Substitutions in a minibinder against TsaB

The target was TsaB, the type 1 dimerization subunit of the tRNA (adenosine(37)-N6)-threonylcarbamoyltransferase complex.

Target sequence: MILGIDTSIGTAVAVIEPDGVVRAQLDSGDPRGHAEVIGDHLARALAEAQISSGEITHVAAGMGPGPFTGLRVGIAAARTFALGRGIPVVPVVSHDAVALDRLLLAALTDAGEERFAVVTDARRREFAYTVYEGMDDDGLPVRVTDPALVPRDEIDATLEALGARRLDATVVPAGMLALAAARAVAAGRRIAGDDALYLRSPDVSAPTAPKRVGG

Starting binder sequence: MTLPEKREDAVRRGGEAIPGLAPDLREFVERIRAAIRQPENLTEEILNDFIAAAFRIYDERGPEYTRAEQELLIDLGAGLDVFKFLRFRDR

Predicted structure:
């Protein structure tokens, strides 16, 4: 079984069979629920899948893009679970899961391979986007661009210049995250780095009485 | 190494990997390490207290810390939450 964890948008956990059969998929839409959610989501996902942690062979970790705090929770959870089980973490770009979900649907409906951008809210009046065009021979989405930030009022002009149809996402499908990981492992590929994709420096000013964080 | 021993070892090393760790965070890490070194006394309630403290410190004082220290606090909170699940809630 493969465990998928993505906290780039809310909290998403899934358990899949390596061929893509979803055994459990849980999503909490609350991006601020980091303190009380991840361990419970893991417990509920494994219970719904009717397995113990011992039956997980890989942990797919959503690497972003996403806000620092939420994204770090999911990465830390994946690393701790993997360490505790003695199994590998497979990093996955969070947008790749959304793209894979879209591309699998398009393949089932015989739709064209139109270029599209996954767009997610990056807070502070910015969007994060990644442009895709089709799947490769390993069944993984083909990224045309790396994940990037853009001001919200510039997104449409940016995507028009790239020839990409806009696909807004408010959820990362953790089952598709896990499937992307499974396909990467089967192909012997690394499809994301080990570092979180925050895409911006931390905000070092507090809203009312700022103090630089420094230790 | 058993599952509890692997987690204990990871926590033991995490705080030492950050040179110049703020004294209050060093003390907090040492309290966690001390509790983990006595696994016969470790309860779900004790872990819940450490988890809550890690996230409370982060939420209230996060801007006062370096990025590495902020990462440590989140890693402790999320990591202890997963450790708690593996130790006490896993089938």
């Amino acid at each position: 079984m493969i465990l998928g964890i993505d906290t780039s948008i809310g909290t998403a956990v899934a358990v899949i069979e390596p061929d893509g059969v979803v055994r459990a998929q849980l999503d909490s839409g609350d991006p601020r629920g980091h303190a009380e959610v991840i361990g419970d989501h893991l417990a509920r996902a494994l219970a719904e899948a009717q397995i113990s942690s011992g039956e997980i062979t890989h942990v797919a970790a959503g690497m972003g893009p996403g806000p620092f705090t939420g994204l770090r929770v999911g990465i830390a959870a994946a690393r701790t679970f993997a360490l505790g089980r003695g199994i590998p973490v497979v990093p996955v770009v969070s947008h790749d899961a959304v793209a894979l979900d879209r591309l699998l649907l398009a393949a089932l409906t015989d739709a064209g391979e139109e270029r599209f951008a996954v767009v997610t809210d990056a807070r502070r009046r910015e969007f994060a986007y990644t442009v895709y065009e089709g799947m490769d021979d390993d069944g993984l989405p083909v990224r045309v661009t790396d994940p990037a930030l853009v001001p919200r009022d510039e997104i449409d002009a940016t995507l028009e210049a790239l020839g990409a149809r806009r696909l807004d996402a408010t959820v990362v499908p953790a089952g598709m995250l896990a499937l992307a990981a499974a396909r990467a492992v089967a192909a012997g590929r690394r499809i994301a780095g080990d570092d979180a994709l925050y895409l911006r420096s931390p905000d070092v000013s507090a809203p009312t009485a700022p103090k630089r964080v420094g230790g | 190494m058993t599952l509890p021993e692997k987690r204990e070892d990871a926590v033991r090393r995490g705080g030492e990997a950050i040179p110049g760790l703020a004294p209050d965070l060093r003390e907090f890490v040492e309290r966690i390490r001390a509790a983990i070194r006595q696994p016969e006394n470790l309860t779900e309630e004790i872990l819940n207290d450490f988890i809550a403290a890690a996230f409370r410190i982060y939420d209230e004082r996060g801007p006062e810390y370096t990025r590495a220290e902020q990462e440590l606090l989140i890693d402790l909170g999320a990591g202890l939450d997963v450790f708690k699940f593996l130790r006490f809630r896993d089938r």

All structures and effects described here come from computation, and none has been checked by experiment.

1. D59N left the predicted binding essentially level with that of the starting design. Position 59, in the binder's third helix, made no lasting contact with the target as either Asp or Asn. Its charge apparently mattered little, and the starting design was retained.

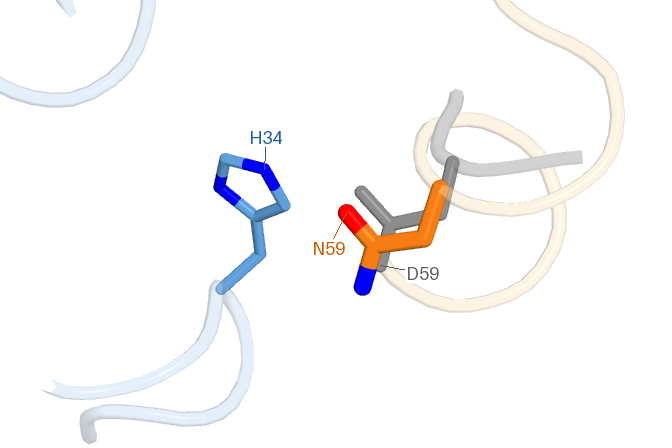
D59N near target His34, with the old side chain in gray, the new one in orange and the target's residues in blue. Here and below, any dashes link polar atoms that lie close in one sampled model; the text follows the consensus of the predictions, so the two can differ.

2. With A22Q/A78M, the modelled association deteriorated sharply. Binder loop residue 22 stayed clear of the target before and after. In the fourth helix, Ala78 had rested against target Val73, whereas Met78 also reached Arg72 and the binder adopted a different pose. A long side chain may not have fitted where a methyl group sufficed, but neither substitution was tried alone. Both were discarded.

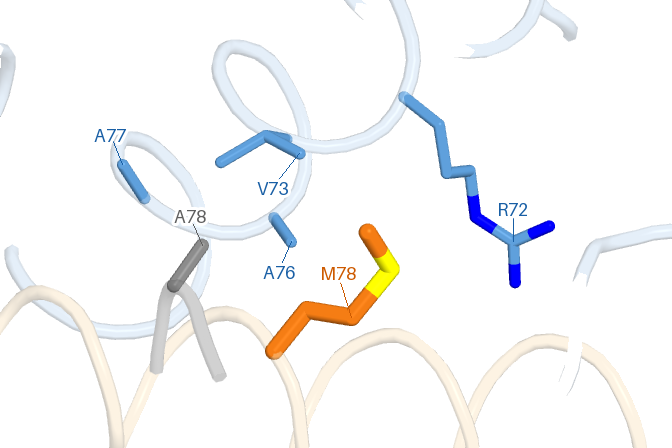
A78M beside target Arg72, Val73, Ala76 and Ala77.

3. V82Y/F83S presumably made the binder far inferior to the best design so far, and no reliable bound structure emerged. In the binder's fourth helix, Val82 had nestled among target Leu42, Ala77, Thr80 and Phe81, while Phe83 only grazed Thr80. Tyrosine may have overfilled this largely nonpolar site, or serine may have deprived the helix of support. The two effects could not be separated, and the pair was dropped.

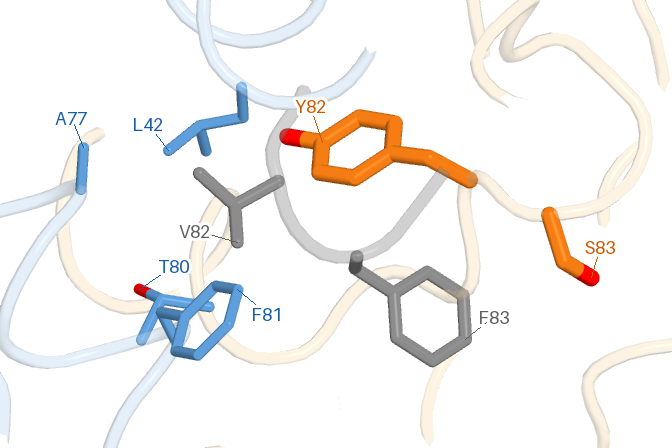
V82Y/F83S laid onto the earlier design's pose, with target Leu42, Ala77, Thr80 and Phe81.

4. R67M yielded a binder expected to grip the target about as firmly as before. Arg67, in the binder's fourth helix, had lain against target Phe68. Methionine preserved that contact and also reached Pro202. The position seemed to need a chain that could cover the aromatic ring more than it needed a positive charge. The variant was not adopted.

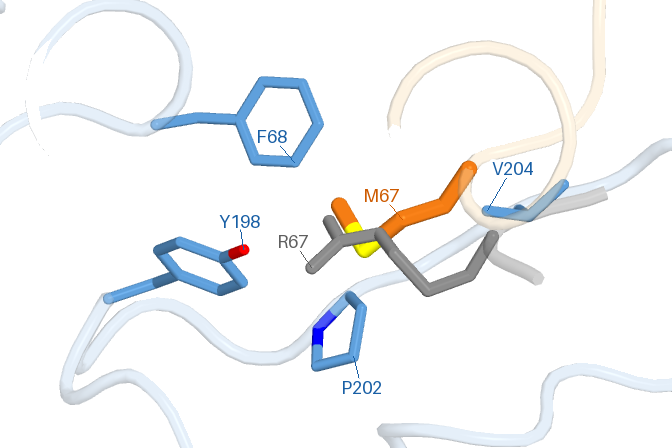
R67M with target Phe68, Tyr198, Pro202 and Val204.

5. For T66S, the computed verdict was little change in binding. Neither threonine nor serine engaged the target consistently from this binder loop just ahead of the fourth helix. The exchange kept the hydroxyl and removed only a methyl group, which plausibly explained its mildness. Thr66 was retained.

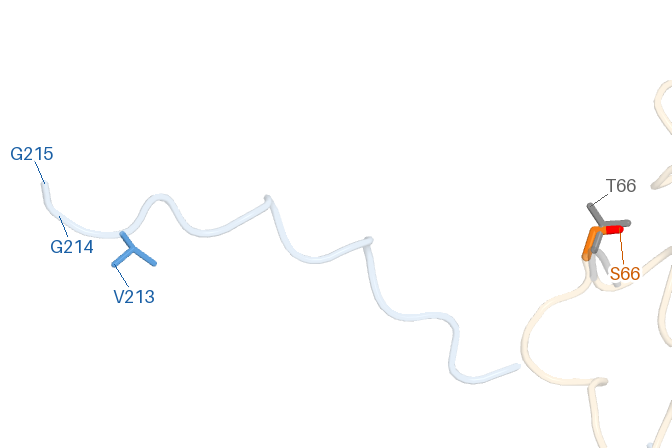
T66S near target Val213, Gly214 and Gly215.

6. Predicted binding with E64L held roughly steady. Glu64, in the binder's third helix, had no stable partner on the target, and leucine found none either. The added hydrophobic surface apparently had nothing to bury itself against, and the starting design remained the best so far.

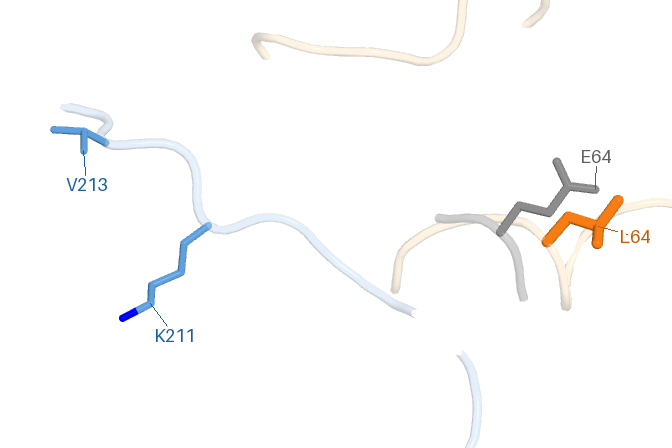
E64L near target Lys211 and Val213.

7. R67M/R91Q raised the predicted binding. Binder Met67 kept the contact that arginine had made with target Phe68 and added Tyr198 and Pro202, all ring-bearing partners suited to a flexible nonpolar chain. At the binder's C-terminus, Arg91 had brushed target Gln50, Ile51 and Ser52, whereas Gln91 made no persistent contact. Because R67M alone had been neutral, the gain presumably required R91Q, by itself or in combination, although the contacts did not show why. Both substitutions were carried forward in the new best design so far.

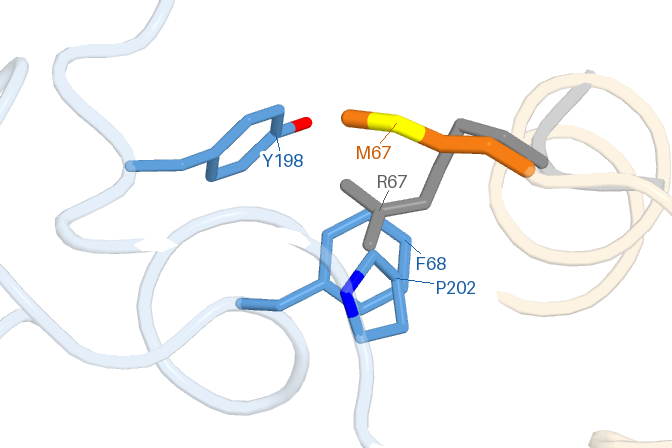
R67M against target Phe68, Tyr198 and Pro202.

8. With I74G, the association appeared to weaken greatly in the model, and the binder could not be placed with confidence. Ile74, in the binder's fourth helix, had fitted against Phe68, Thr69, Arg72 and Val73 on a target helix. Glycine offered no side chain to fill that space and also tends to destabilize helices, so either effect could have contributed. Ile74 was kept.

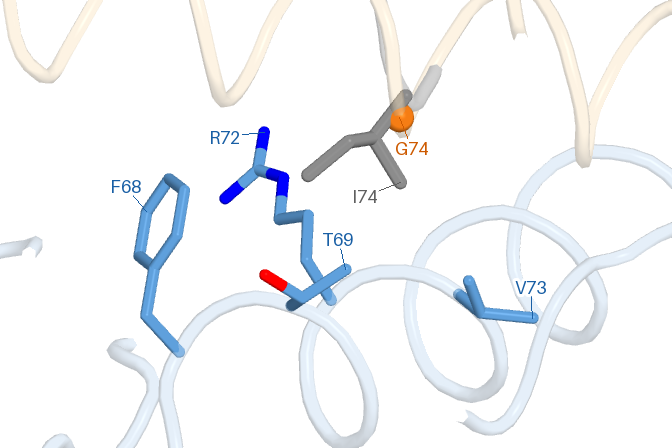
I74G laid onto the earlier design's pose, with target Phe68, Thr69, Arg72 and Val73.

9. In terms of predicted binding, F50L made the binder inferior to the best design so far. Residue 50, in the binder's third helix, had no sustained target contact in either form, and the only gain was between binder Asp81 and target Glu36. The contacts did not account for the decline, although the smaller leucine may have supported the binder's own fold less well. The substitution was rejected.

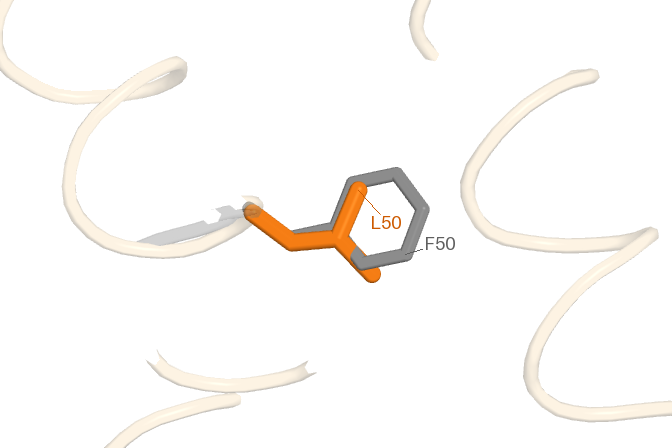
F50L, with no target residue close enough to be drawn.

10. D81F produced a binder predicted to hold the target much less firmly. Asp81, in the binder's fourth helix, had formed a hydrogen bond to the backbone of target Gly39. Phenylalanine lay against target Ala35, Glu36 and Gly39 but could not make that bond, and binder Val82 lost its contact with target Leu42. The bulky ring probably both removed a polar anchor and disturbed the neighboring hydrophobic fit. Asp81 stayed.

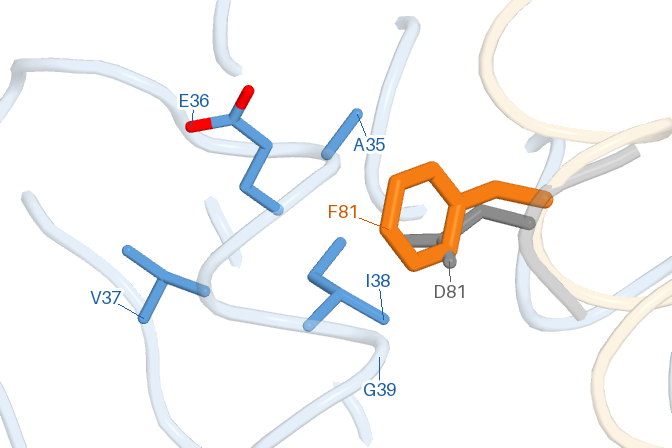
D81F beside the target segment from Ala35 to Gly39.

11. For Y58L, the modelled verdict was improved binding. Tyr58, in the binder's third helix, had leaned on target Phe68 and Thr69 and hydrogen-bonded to the latter, whereas Leu58 merely skimmed Thr69. Elsewhere, however, binder Lys6 came to lie against target Leu83 and formed a hydrogen bond to its backbone. The smaller side chain may have let the binder settle so that its first helix engaged the target, outweighing the local loss. Y58L was carried forward, joining R67M/R91Q in the best design so far.

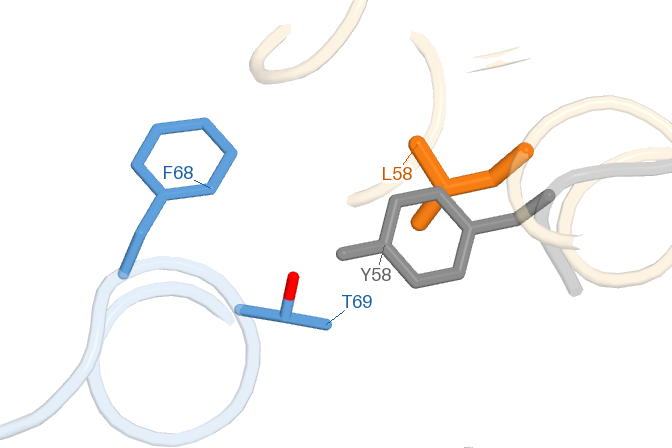
Y58L with target Phe68 and Thr69.

12. Computed binding with K6I worsened markedly. Lys6, in the binder's first helix, gave up both its nonpolar contact with target Leu83 and its hydrogen bond to that residue's backbone, and isoleucine touched Gly84 instead. These target residues lie at the end of a helix, where exposed carbonyls welcome a positively charged donor. A short, branched hydrocarbon presumably could not fill that role, and Lys6 was retained.

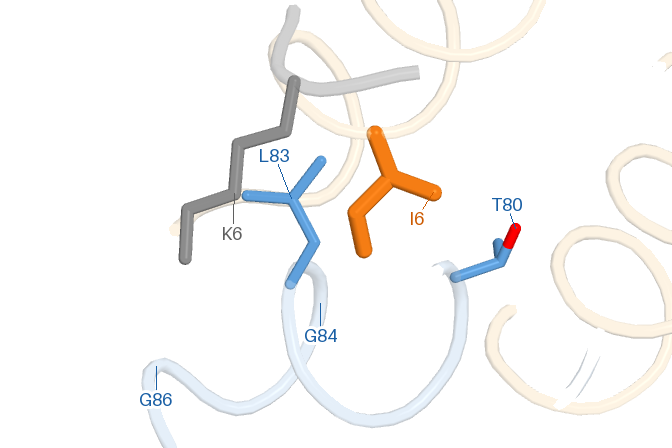
K6I near target Thr80, Leu83, Gly84 and Gly86.

13. E69K sent the predicted binding steeply down. Glu69, in the binder's fourth helix, had formed a salt bridge with Arg212 in a target loop, whereas Lys69 found no steady partner. The pose shifted, separating binder Leu3 from target Gly84 and binder Lys6 from target Leu83. Reversing the charge probably turned attraction into repulsion, with consequences that spread across the interface. The variant was discarded.

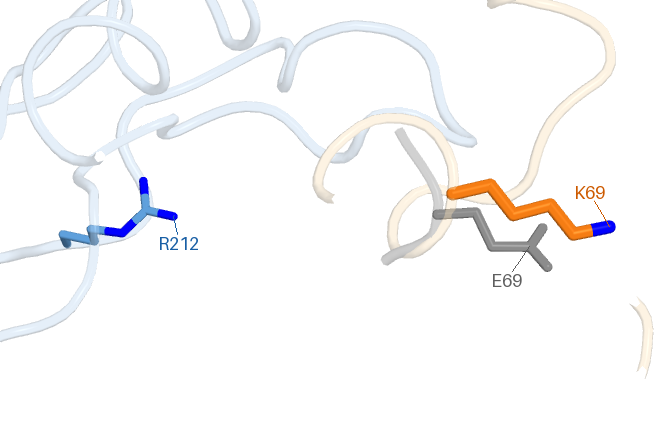
E69K with target Arg212.

14. With E71L, the computed association deteriorated severely. Glu71, in the binder's fourth helix, had contacted target Phe68 and Arg72, forming a salt bridge with Arg72 and a hydrogen bond with Tyr198. Leucine still touched Phe68 and Arg72 but made neither polar interaction. This variant alone could not distinguish the loss of those bonds from a poor fit of the branched side chain. It was not adopted.

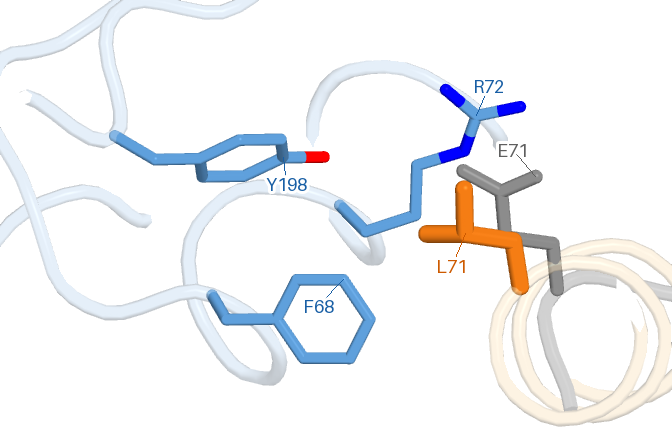
E71L among target Phe68, Arg72 and Tyr198.

15. E71A presumably left the binder on par with the best design so far in binding the target. Like leucine, binder Ala71 stayed in contact with target Phe68 and Arg72 while losing the salt bridge and the hydrogen bond to Tyr198. Those bonds therefore seemed dispensable, and the penalty for E71L more likely arose from placing a bulkier nonpolar group beside polar partners. With no gain from alanine, Glu71 was kept.

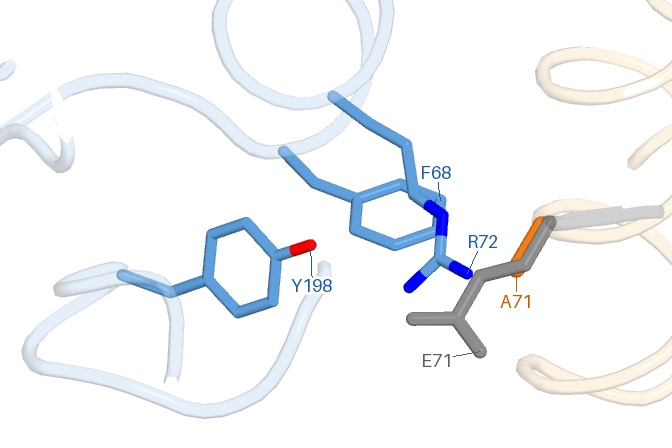
E71A among target Phe68, Arg72 and Tyr198.

16. K6E gave a binder expected to grip the target less firmly. In the binder's first helix, Glu6 made no lasting contact in place of those between lysine and target Leu83, and binder Leu3 parted from target Gly84. Neither glutamate nor isoleucine can donate a side-chain hydrogen bond to a backbone carbonyl, which may explain why both fell short. The contacts did not reveal why glutamate cost less. Lys6 again stayed.

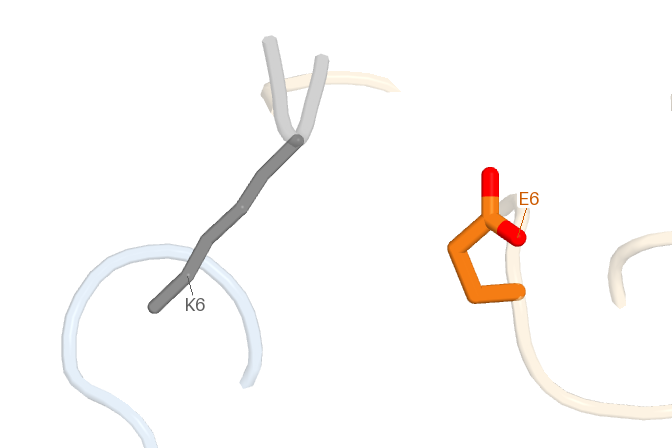
K6E with the old binder laid onto the new pose and no target residue close enough to be drawn.

17. For D75Q/L86Q, the predicted verdict was much poorer binding. In the binder's fourth helix, Asp75 had formed a salt bridge with target Arg72 and rested on Ala76, but Gln75 only grazed them. Binder Leu86 had covered target Phe81, whereas Gln86 made glancing contacts with Thr80, Phe81, Gly84 and Arg85. Binder Lys6 also lost its hold on target Leu83, and binder Glu71 its contact with target Phe68. A charge pair and a hydrophobic contact were removed together, so the decline could not be assigned to either. Both substitutions were rejected.

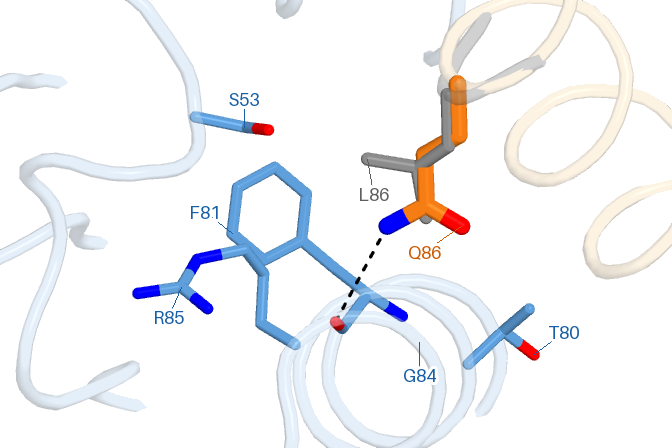
L86Q near target Ser53, Thr80, Phe81, Gly84 and Arg85.

The best design overall was variant 11, which carried Y58L/R67M/R91Q. It was predicted to bind far better than the starting design, and its interface was modelled with confidence.

Final binder sequence: MTLPEKREDAVRRGGEAIPGLAPDLREFVERIRAAIRQPENLTEEILNDFIAAAFRILDERGPEYTMAEQELLIDLGAGLDVFKFLRFRDQ

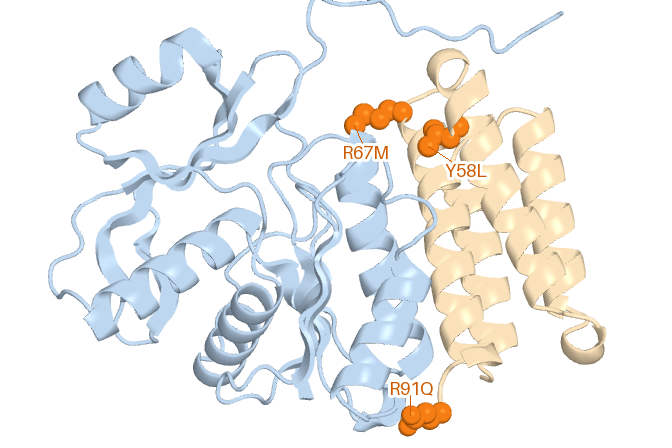
The final complex, with the target in pale blue, the binder in pale orange and the side chains that differ from the start as orange spheres.

Overall, the predictions favored a binder whose fourth helix presented closely fitting nonpolar side chains to the target. Binder Ile74 met target Phe68, Thr69, Arg72 and Val73, with the small Ala78 also on Val73. Further along, binder Val82 sat among target Leu42, Ala77, Thr80 and Phe81, and binder Leu86 covered Phe81. Binder Met67, favored together with Gln91, lay against target Phe68 and Tyr198. In the third helix, the predictions preferred leucine to tyrosine at position 58 and phenylalanine to leucine at position 50. Untested binder residues completed the interface, including Phe55 on target Ala35 and Val73, Phe85 on target Ala43 and Leu46, and Asp90 hydrogen-bonded to target Ser53.

The favored polar anchors were a positively charged donor at binder position 6 for the backbone of target Leu83, an acid at 69 for target Arg212, and a small acceptor at 81 for the backbone of target Gly39. Binder Asp75 paired with target Arg72, although its contribution was not isolated, and position 71 accepted glutamate or alanine. The predictions argued against glycine at 74, leucine at 71, phenylalanine at 81, isoleucine at 6 and charge reversal at 6 or 69. On the evidence of paired substitutions only, they also discouraged extra bulk at 78 or 82 and glutamine at 75 and 86.